Target, an FAD-binding domain-containing protein from Micrococcaceae: MTQLDGAPCTERTTTVVIGSGLSGLAVATELSRRGVNSIVVDHCELFGTGTANAKHQVSEPGSLTERGEVLRVLRHYASSHSLDIRTRAKAKELSINPLSTQRWTIETSEGALSADNIVLTHCAQNQLRRFLASLGIAIGRDVITAVRALGIYLVGVNDAIIPSTREILLQAKNVSQAICLQRETSQAALG

Starting design, a 63-residue minibinder: SSLLEELKKAKKIAKKQGNKPLYNFAKKLIKAYKKFVKESGSEEVEKPLKFFAKPIYYRLANQ

The predicted pose of the binder on its target:
């Protein structure tokens, strides 16, 4: 009865979301509402030493209540719509193969993924921010726009403080709208 | 050296295509590379800059 289905090949999707916390679920939900497939992976070690980063935890009692309610709604949506959330898959490396029509390869502990777009949330976004800061480059509007042209979208960008739940939800919506617009343009060209 | 050349190539393609965000970002990356080499006497900034150089070039070339 059981078929052997373990061929080691790269899975293809439209968007890979790196980070399965509130931010990642928010993006996956907004993409799903817009009919865009995604795969959510967890743990971010993309830019080096990002072990033991626990800065994603809630810092206030009031925000715990609001965040908990939002997270409950997002988890319910994810379950009822069978969103592809791989909490044990750890993103290790991002790359582009010049011989491939896909733009990004995401190597994970559970295999390679291929996607047109990558969404970096919370820990992964912070690692990129620190990475660019080491070059003297702050993540402002110009950098956000530039990396979007590469298919990289950021959620959780904030200058000095941890973004509120509301700000994260707004950024997730903005990112998802941008991805959908880019995808509609590409699909129209394919006809 | 060769990384700087790839970034300069990417900057030129972005300018030719009117892709202002990537043009400006490539300029920032080139400036960061030159500053690092000048201040450290080393070209060992390669890892951060390699992450962006090939994606900029190949993303633009396939448009």
């Amino acid at each position: 009865m059981t078929q052997l289905d373990g061929a080691p090949c790269t899975e293809r999707t439209t968007t890979v979301v790196i980070g399965s916390g509130l931010s990642g679920l928010a993006v996956a939900t907004e993409l799903s509402r817009r009919g865009v497939n995604s795969i959510v992976v967890d743990h971010c070690e993309l830019f080096g030493t990002g072990t033991a980063n626990a800065k994603h935890q809630v810092s206030e009692p009031g925000s715990l209540t609001e965040r908990g309610e939002v997270l409950r709604v997002l988890r319910h949506y994810a379950s009822s719509h069978s969103l592809d959330i791989r909490t044990r898959a750890k993103a290790k490396e991002l790359s582009i193969n010049p011989l491939s029509t896909q733009r990004w390869t995401i190597e994970t502990s559970e295999g390679a993924l291929s996607a047109d777009n990558i969404v970096l949330t919370h820990c992964a976004q912070n690692q990129l921010r620190r990475f660019l800061a080491s070059l003297g480059i702050a993540i402002g509007r110009d950098v956000i726009t530039a990396v979007r042209a590469l298919g990289i979208y950021l959620v959780g960008v904030n200058d000095a403080i941890i973004p509120s739940t509301r700000e994260i939800l707004l950024q997730a919506k903005n990112v998802s709208q941008a991805i959908c617009l880019q995808r509609e343009t590409s699909q129209a060209a394919l006809g | 050296s060769s990384l700087l050349e790839e970034l300069k190539k990417a900057k030129k393609i972005a300018k030719k295509q009117g892709n202002k965000p990537l043009y400006n970002f490539a300029k920032k990356l080139i400036k960061a590379y030159k500053k690092f080499v000048k201040e450290s006497g080393s070209e060992e900034v390669e890892k951060p800059l390699k992450f962006f150089a090939k994606p900029i070039y190949y993303r633009l070339a396939n448009q």

The site is a largely hydrophobic surface of the target, formed by helical residues such as F131, L135, A146 and L150 and by strand residues L94, I96 and W104. The binder meets it with two helices. On helix 2, P21, L22 and F25 gather around target A146, and K28 forms a salt bridge with target D142. On helix 3, P48 and F52 face the target's helices, while F51, P55 and Y58 reach its strands.

All structures and binding effects described here are computed predictions rather than measurements. Each trial mutates the incumbent, the best design so far, and is compared with it.

## Trial 1: A32L

Provided A32L is present, the binder's hold on the target is predicted to loosen sharply. A32, on binder helix 2, rests against target L135, and with leucine there the complex has no reliable pose. Leucine suits a hydrophobic neighbour chemically, so the likely difficulty is bulk in a space that a methyl group already fits. The starting design stays.

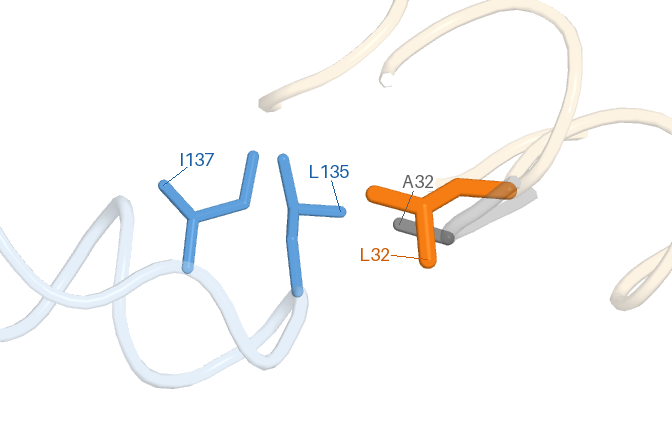
A32L near target L135 and I137, with the old side chain in gray, the new one in orange and target residues in blue. Here and below, any dashes link polar atoms that lie close in one sampled model; the description keeps to bonds found in a majority of the models.

## Trial 2: L22Y+P48F+P55M

The predicted binding outlook for L22Y+P48F+P55M is strongly negative. In the incumbent, L22 lies against target A146, A149 and L150, P48 against F131, and P55 against I96 and W104. The variant cannot be placed on the target with confidence. Enlarging all three side chains may overcrowd the interface, though none can be singled out. The set is dropped.

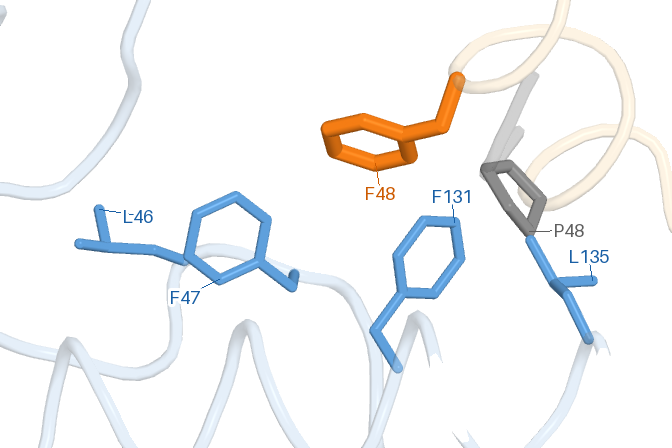
P48F with target L46, F47, F131 and L135.

## Trial 3: F52Q

Variant F52Q shows a large loss in computed affinity. F52, on binder helix 3, presses its ring against target L128 and L150, whereas the glutamine variant finds no dependable binding mode. An amide covers less hydrophobic surface and needs hydrogen-bond partners that leucine side chains cannot supply, which probably accounts for the loss. F52 is retained.

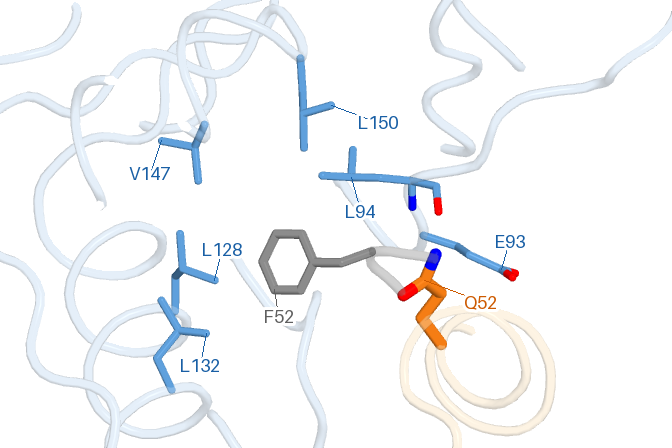
F52Q, with the variant laid onto the earlier design's pose, shown with target L94, L128, L132 and L150.

## Trial 4: K38R+Y58W+N62H

With K38R+Y58W+N62H in place, the binder is predicted to roughly match the incumbent. Position 38, on helix 2, makes no lasting contact as either lysine or arginine. On helix 3, W58 keeps the tyrosine's contact with target P98 but trades I96 for T101, and H62 also reaches T101, where N62 has no regular partner. The changes may each be minor or may offset one another. None is carried forward.

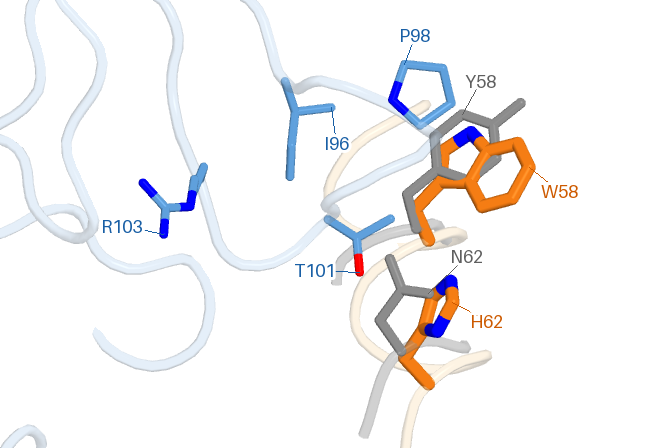
Y58W and N62H with target I96, P98, T101 and R103.

## Trial 5: P55A

The modelled complex between the target and the P55A variant is tighter than the incumbent's. P55 touches target I96 and W104, while A55 keeps W104 and meets L150 in place of I96. Alanine is still small and nonpolar, and it restores the backbone NH that proline lacks. A more regular helix 3, seated a little differently, is a plausible source of the gain. This variant becomes the incumbent.

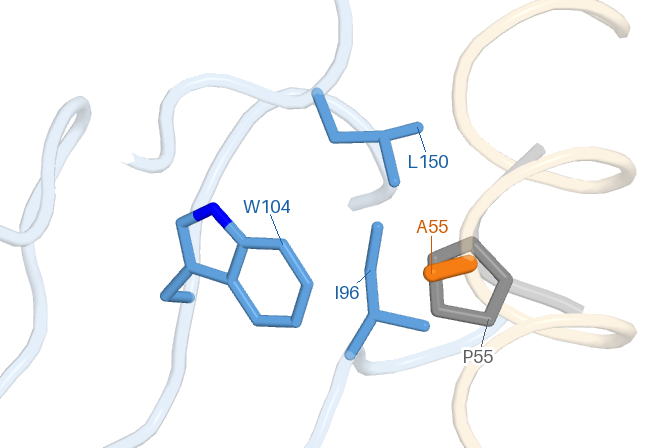
P55A with target I96, W104 and L150.

## Trial 6: F51Y

If F51Y is made, the binder is expected to bind about equally well. F51 nestles among target F47, L94, W104 and I152. Y51 keeps F47 and L94, gives up W104 and I152, and adds contacts with E93 and L46, including a hydrogen bond to the L46 backbone. Elsewhere, binder R59 gains a backbone hydrogen bond with target Q102, and binder F52 loses touch with L150. The new polar bonds seem only to pay for the lost hydrophobic packing, and F51 stays.

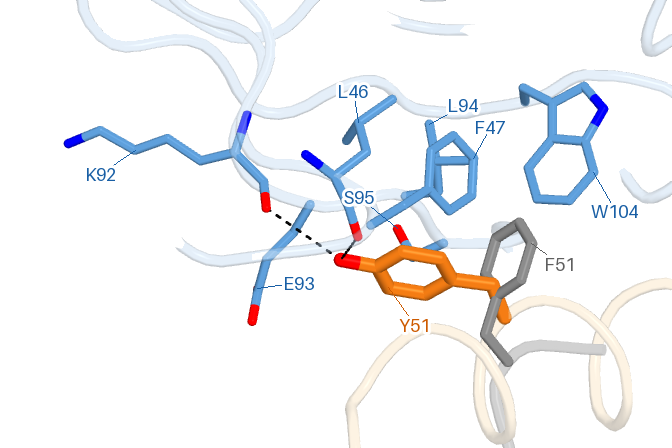
F51Y with target L46, F47, E93, L94 and W104.

## Trial 7: E44D

Provided E44D is present, the binder's predicted hold on the target loosens. Position 44 lies in the loop before helix 3, and neither acid has a consistent partner on the target, so contacts do not explain the result. The shorter side chain might alter how the loop leads into the helix. E44 is kept.

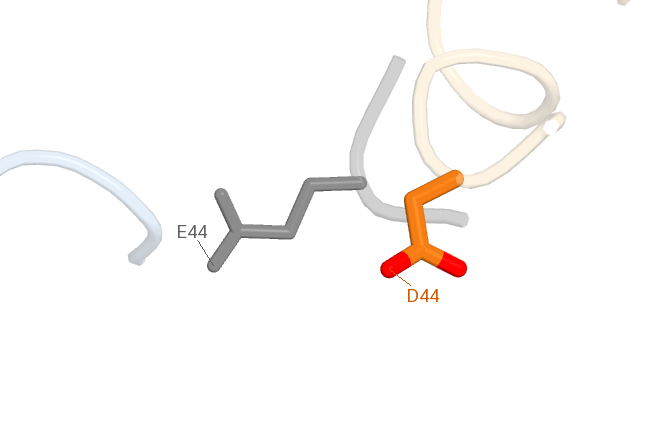
E44D, with the old binder laid onto the new pose and no target residue near enough to be drawn.

## Trial 8: V45A

For V45A, the computed binding outlook is positive. The residue sits at the start of helix 3 and only grazes target L135, both before and after the mutation, so the contacts offer no clear cause. Alanine favors helices more than β-branched valine does, and it may steady this turn. V45A joins P55A in the incumbent.

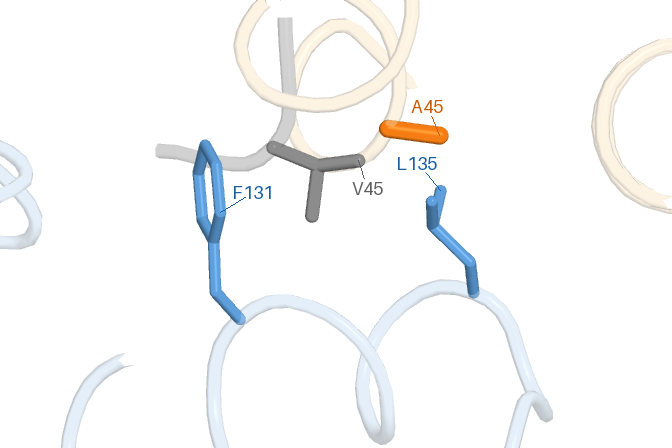
V45A with target F131 and L135.

## Trial 9: Y58W

Variant Y58W gives a loss in predicted affinity. Y58 lies on target I96 and P98, and tryptophan keeps both while extending to S100 and R103. The added reach brings no benefit, perhaps because the larger ring fits awkwardly against these more polar neighbours. The same mutation is part of a neutral set in trial 4, but its companions and the incumbent differ there. Neither trial shows an advantage for tryptophan, and Y58 remains.

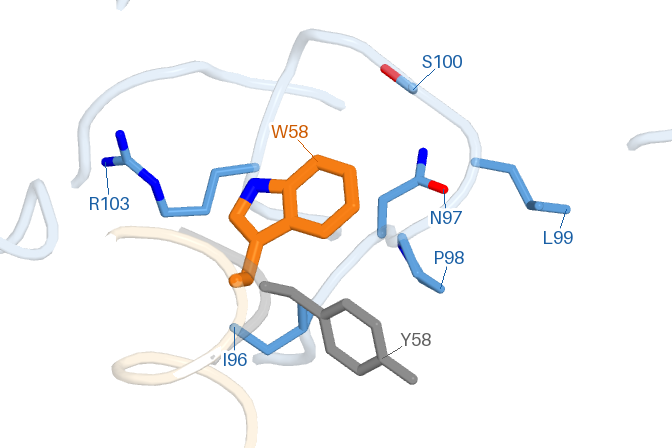
Y58W with target I96, P98, S100 and R103.

## Trial 10: Q63N

With Q63N in place, the binder appears in the prediction to be level with the incumbent. Q63, the binder's last residue, just brushes target R103. The shorter asparagine makes no sustained contact, while binder R59 picks up target Q102. The terminal amide probably contributes little, and the mutation is not kept.

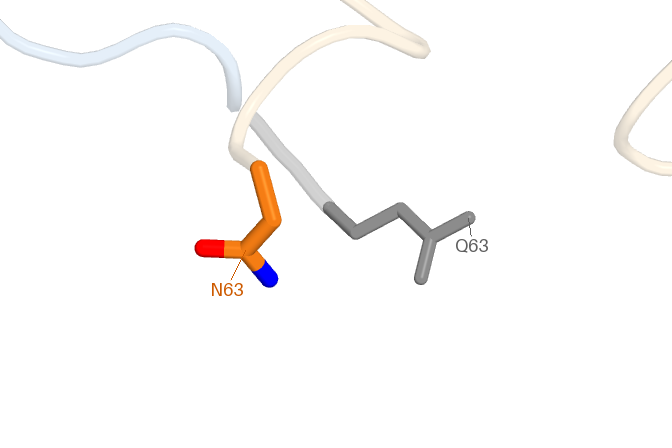
Q63N, with the old binder laid onto the new pose and no target residue within drawing range.

## Trial 11: K35R

The K35R variant is predicted to form a complex about as tight as the incumbent's. K35, on helix 2, has no stable contact with the target, whereas arginine donates a hydrogen bond to the backbone of target L135. Such a bond at the rim competes with water and restrains a flexible side chain, which may be why it yields no net gain. The incumbent is unchanged.

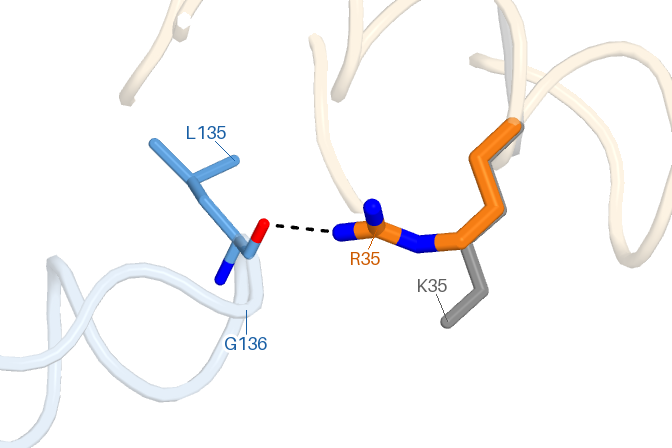
K35R with target L135 and G136.

## Trial 12: K12R+S42L+K47R

If K12R+S42L+K47R is made, the binder is expected to bind the target better. Position 12 on helix 1 and position 42 in the loop have no persistent target contact before or after. On helix 3, K47 hydrogen-bonds to the backbone of target G48, and R47 bonds instead to that of target F47. Arginine may suit this target loop better, or the other mutations may act through the binder's own fold, but the trial cannot separate these possibilities. All three enter the incumbent.

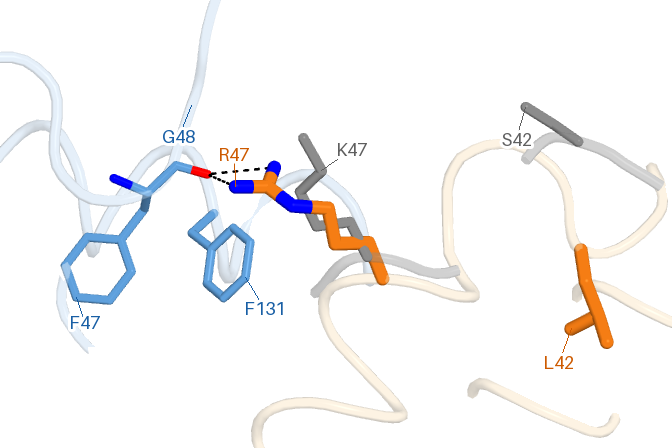
K47R and S42L with target F47, G48 and F131.

## Trial 13: F52N

Provided F52N is present, the modelled hold on the target weakens greatly. In this incumbent, binder F52 sits against target F131 and L132, and with asparagine no trustworthy pose emerges. As with glutamine in trial 3, a polar amide replaces a ring in hydrophobic surroundings. The two results suggest that this spot needs a large nonpolar side chain. F52 stays.

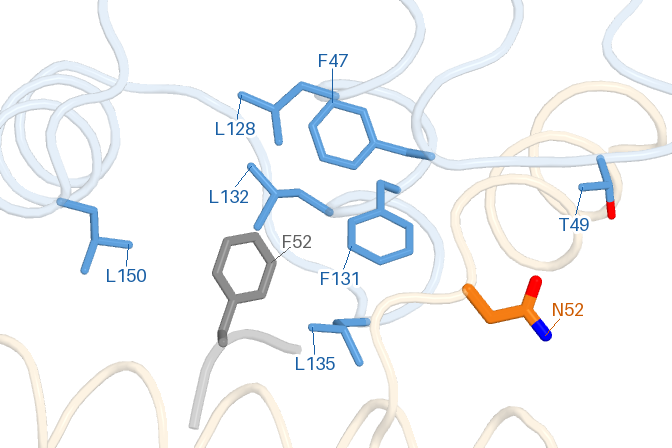
F52N, with the variant laid onto the earlier design's pose, shown with target L128, F131, L132 and L150.

## Trial 14: N62W

The predicted binding outlook for N62W is neutral. N62, at the end of helix 3, has a backbone hydrogen bond with target R103, and W62 gives this up to lie against target P98. Aromatic rings often pair well with proline, but here the exchange seems to be an even one. The mutation is left out.

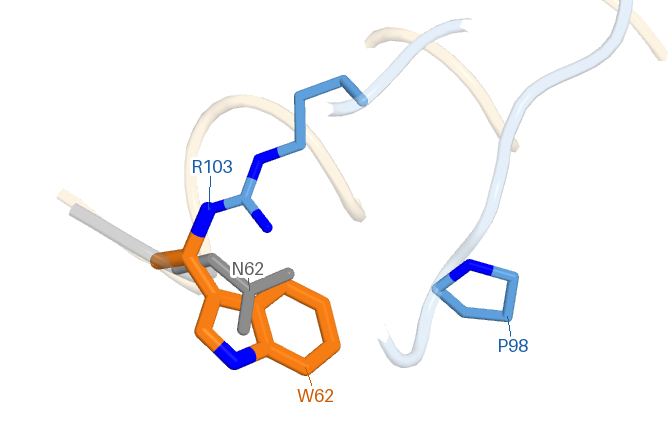
N62W with target P98 and R103.

## Trial 15: P48M

Variant P48M shows a steep loss in computed affinity. Methionine touches target F131 and L135 just as proline does, but the surrounding interface shifts. On helix 2, P21 gains target A146, F25 gains V147 and K28 gains I137. On helix 3, R47 loses its bond to the target F47 backbone, F51 loses F131 and A55 loses L150.

The longer side chain may tilt the binder toward helix 2 at the expense of helix 3. That would also fit trial 2, although P48F is not tested alone. P48 is retained.

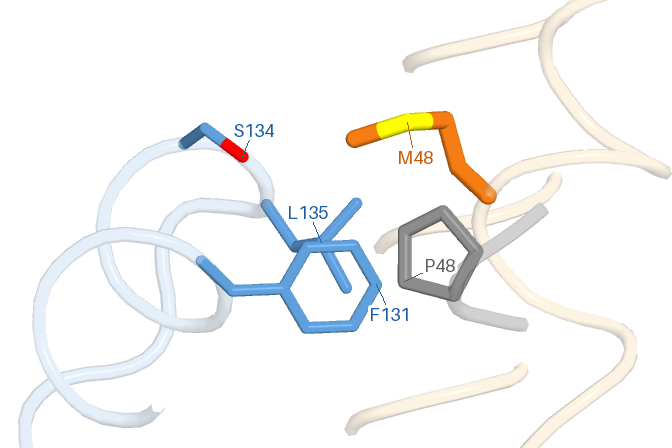
P48M with target F131, S134 and L135.

## Trial 16: K28Y+A32T+F36N

With K28Y+A32T+F36N in place, the binder is predicted to underperform the incumbent. All three positions are on helix 2. Y28 leans on target I137 but forfeits the salt bridge to D142. T32 makes fuller contact with target L135 than alanine does, while N36 loses the phenylalanine's contact with that same leucine. Binder F25 also parts from target L132. Losing the charge pair or the aromatic cover could each be costly, as could added bulk at 32, and their shares are unknown. The set is dropped.

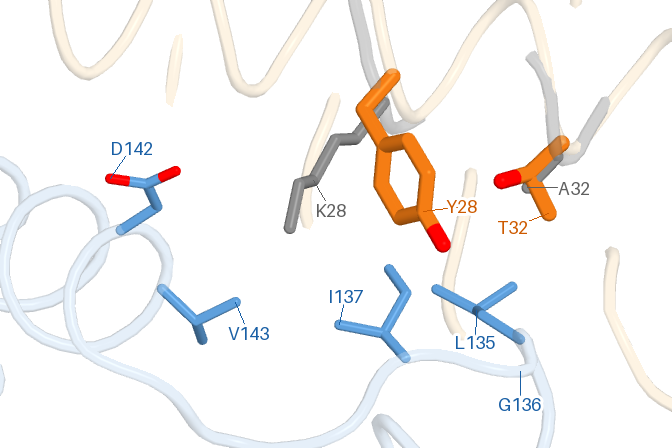
K28Y and A32T with target L135, I137, D142 and V143.

## The resulting design

The best design overall comes from trial 12 and carries K12R+S42L+V45A+K47R+P55A. It is predicted to bind far better than the starting design, and its interface is modelled with confidence.

Final sequence: SSLLEELKKAKRIAKKQGNKPLYNFAKKLIKAYKKFVKESGLEEAERPLKFFAKAIYYRLANQ

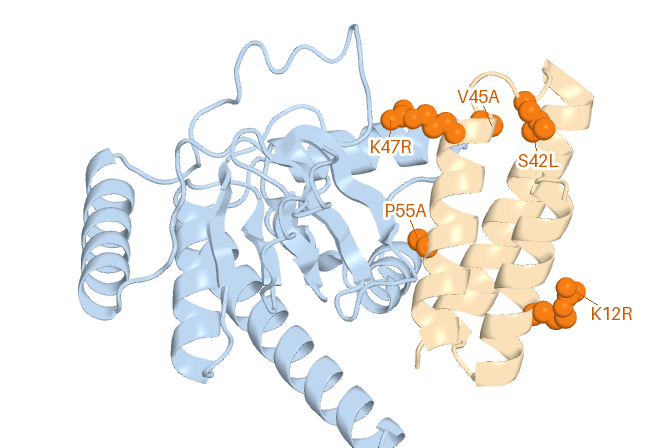
The whole final complex, with the target in pale blue, the binder in pale orange and the side chains that differ from the start as orange spheres.

## What the target wants

The predictions favor a hydrophobic face on binder helix 3 that mixes rings with compact residues. F52 against target F131 and L132 is the clearest requirement. Beside it, an aromatic residue at 51 meets target F47 and L94, with phenylalanine and tyrosine faring alike. Proline is preferred at 48, against target F131 and L135, alanine at 55, against L150, and tyrosine at 58, against I96 and P98. Alanine also suits position 45, at the start of the helix.

On helix 2, the favored design places L22 and F25 around target A146, keeps position 32 small, and covers target L135 with F36, joined by L49 from helix 3. Polar links complete the interface: binder K28 pairs with target D142, R47 bonds to the target F47 backbone, and R59 to the backbones of D116 and L150, despite lying near the like-charged R103. Apart from position 32, these choices are either untested or tested only in combination.

The predictions argue against amides at 52, longer side chains at 32 or 48, tryptophan at 58 and aspartate at 44. New rim contacts from 35 or 62 bring no computed gain. The favored route is to preserve the close hydrophobic fit and give helix 3 small, helix-friendly residues at 45 and 55.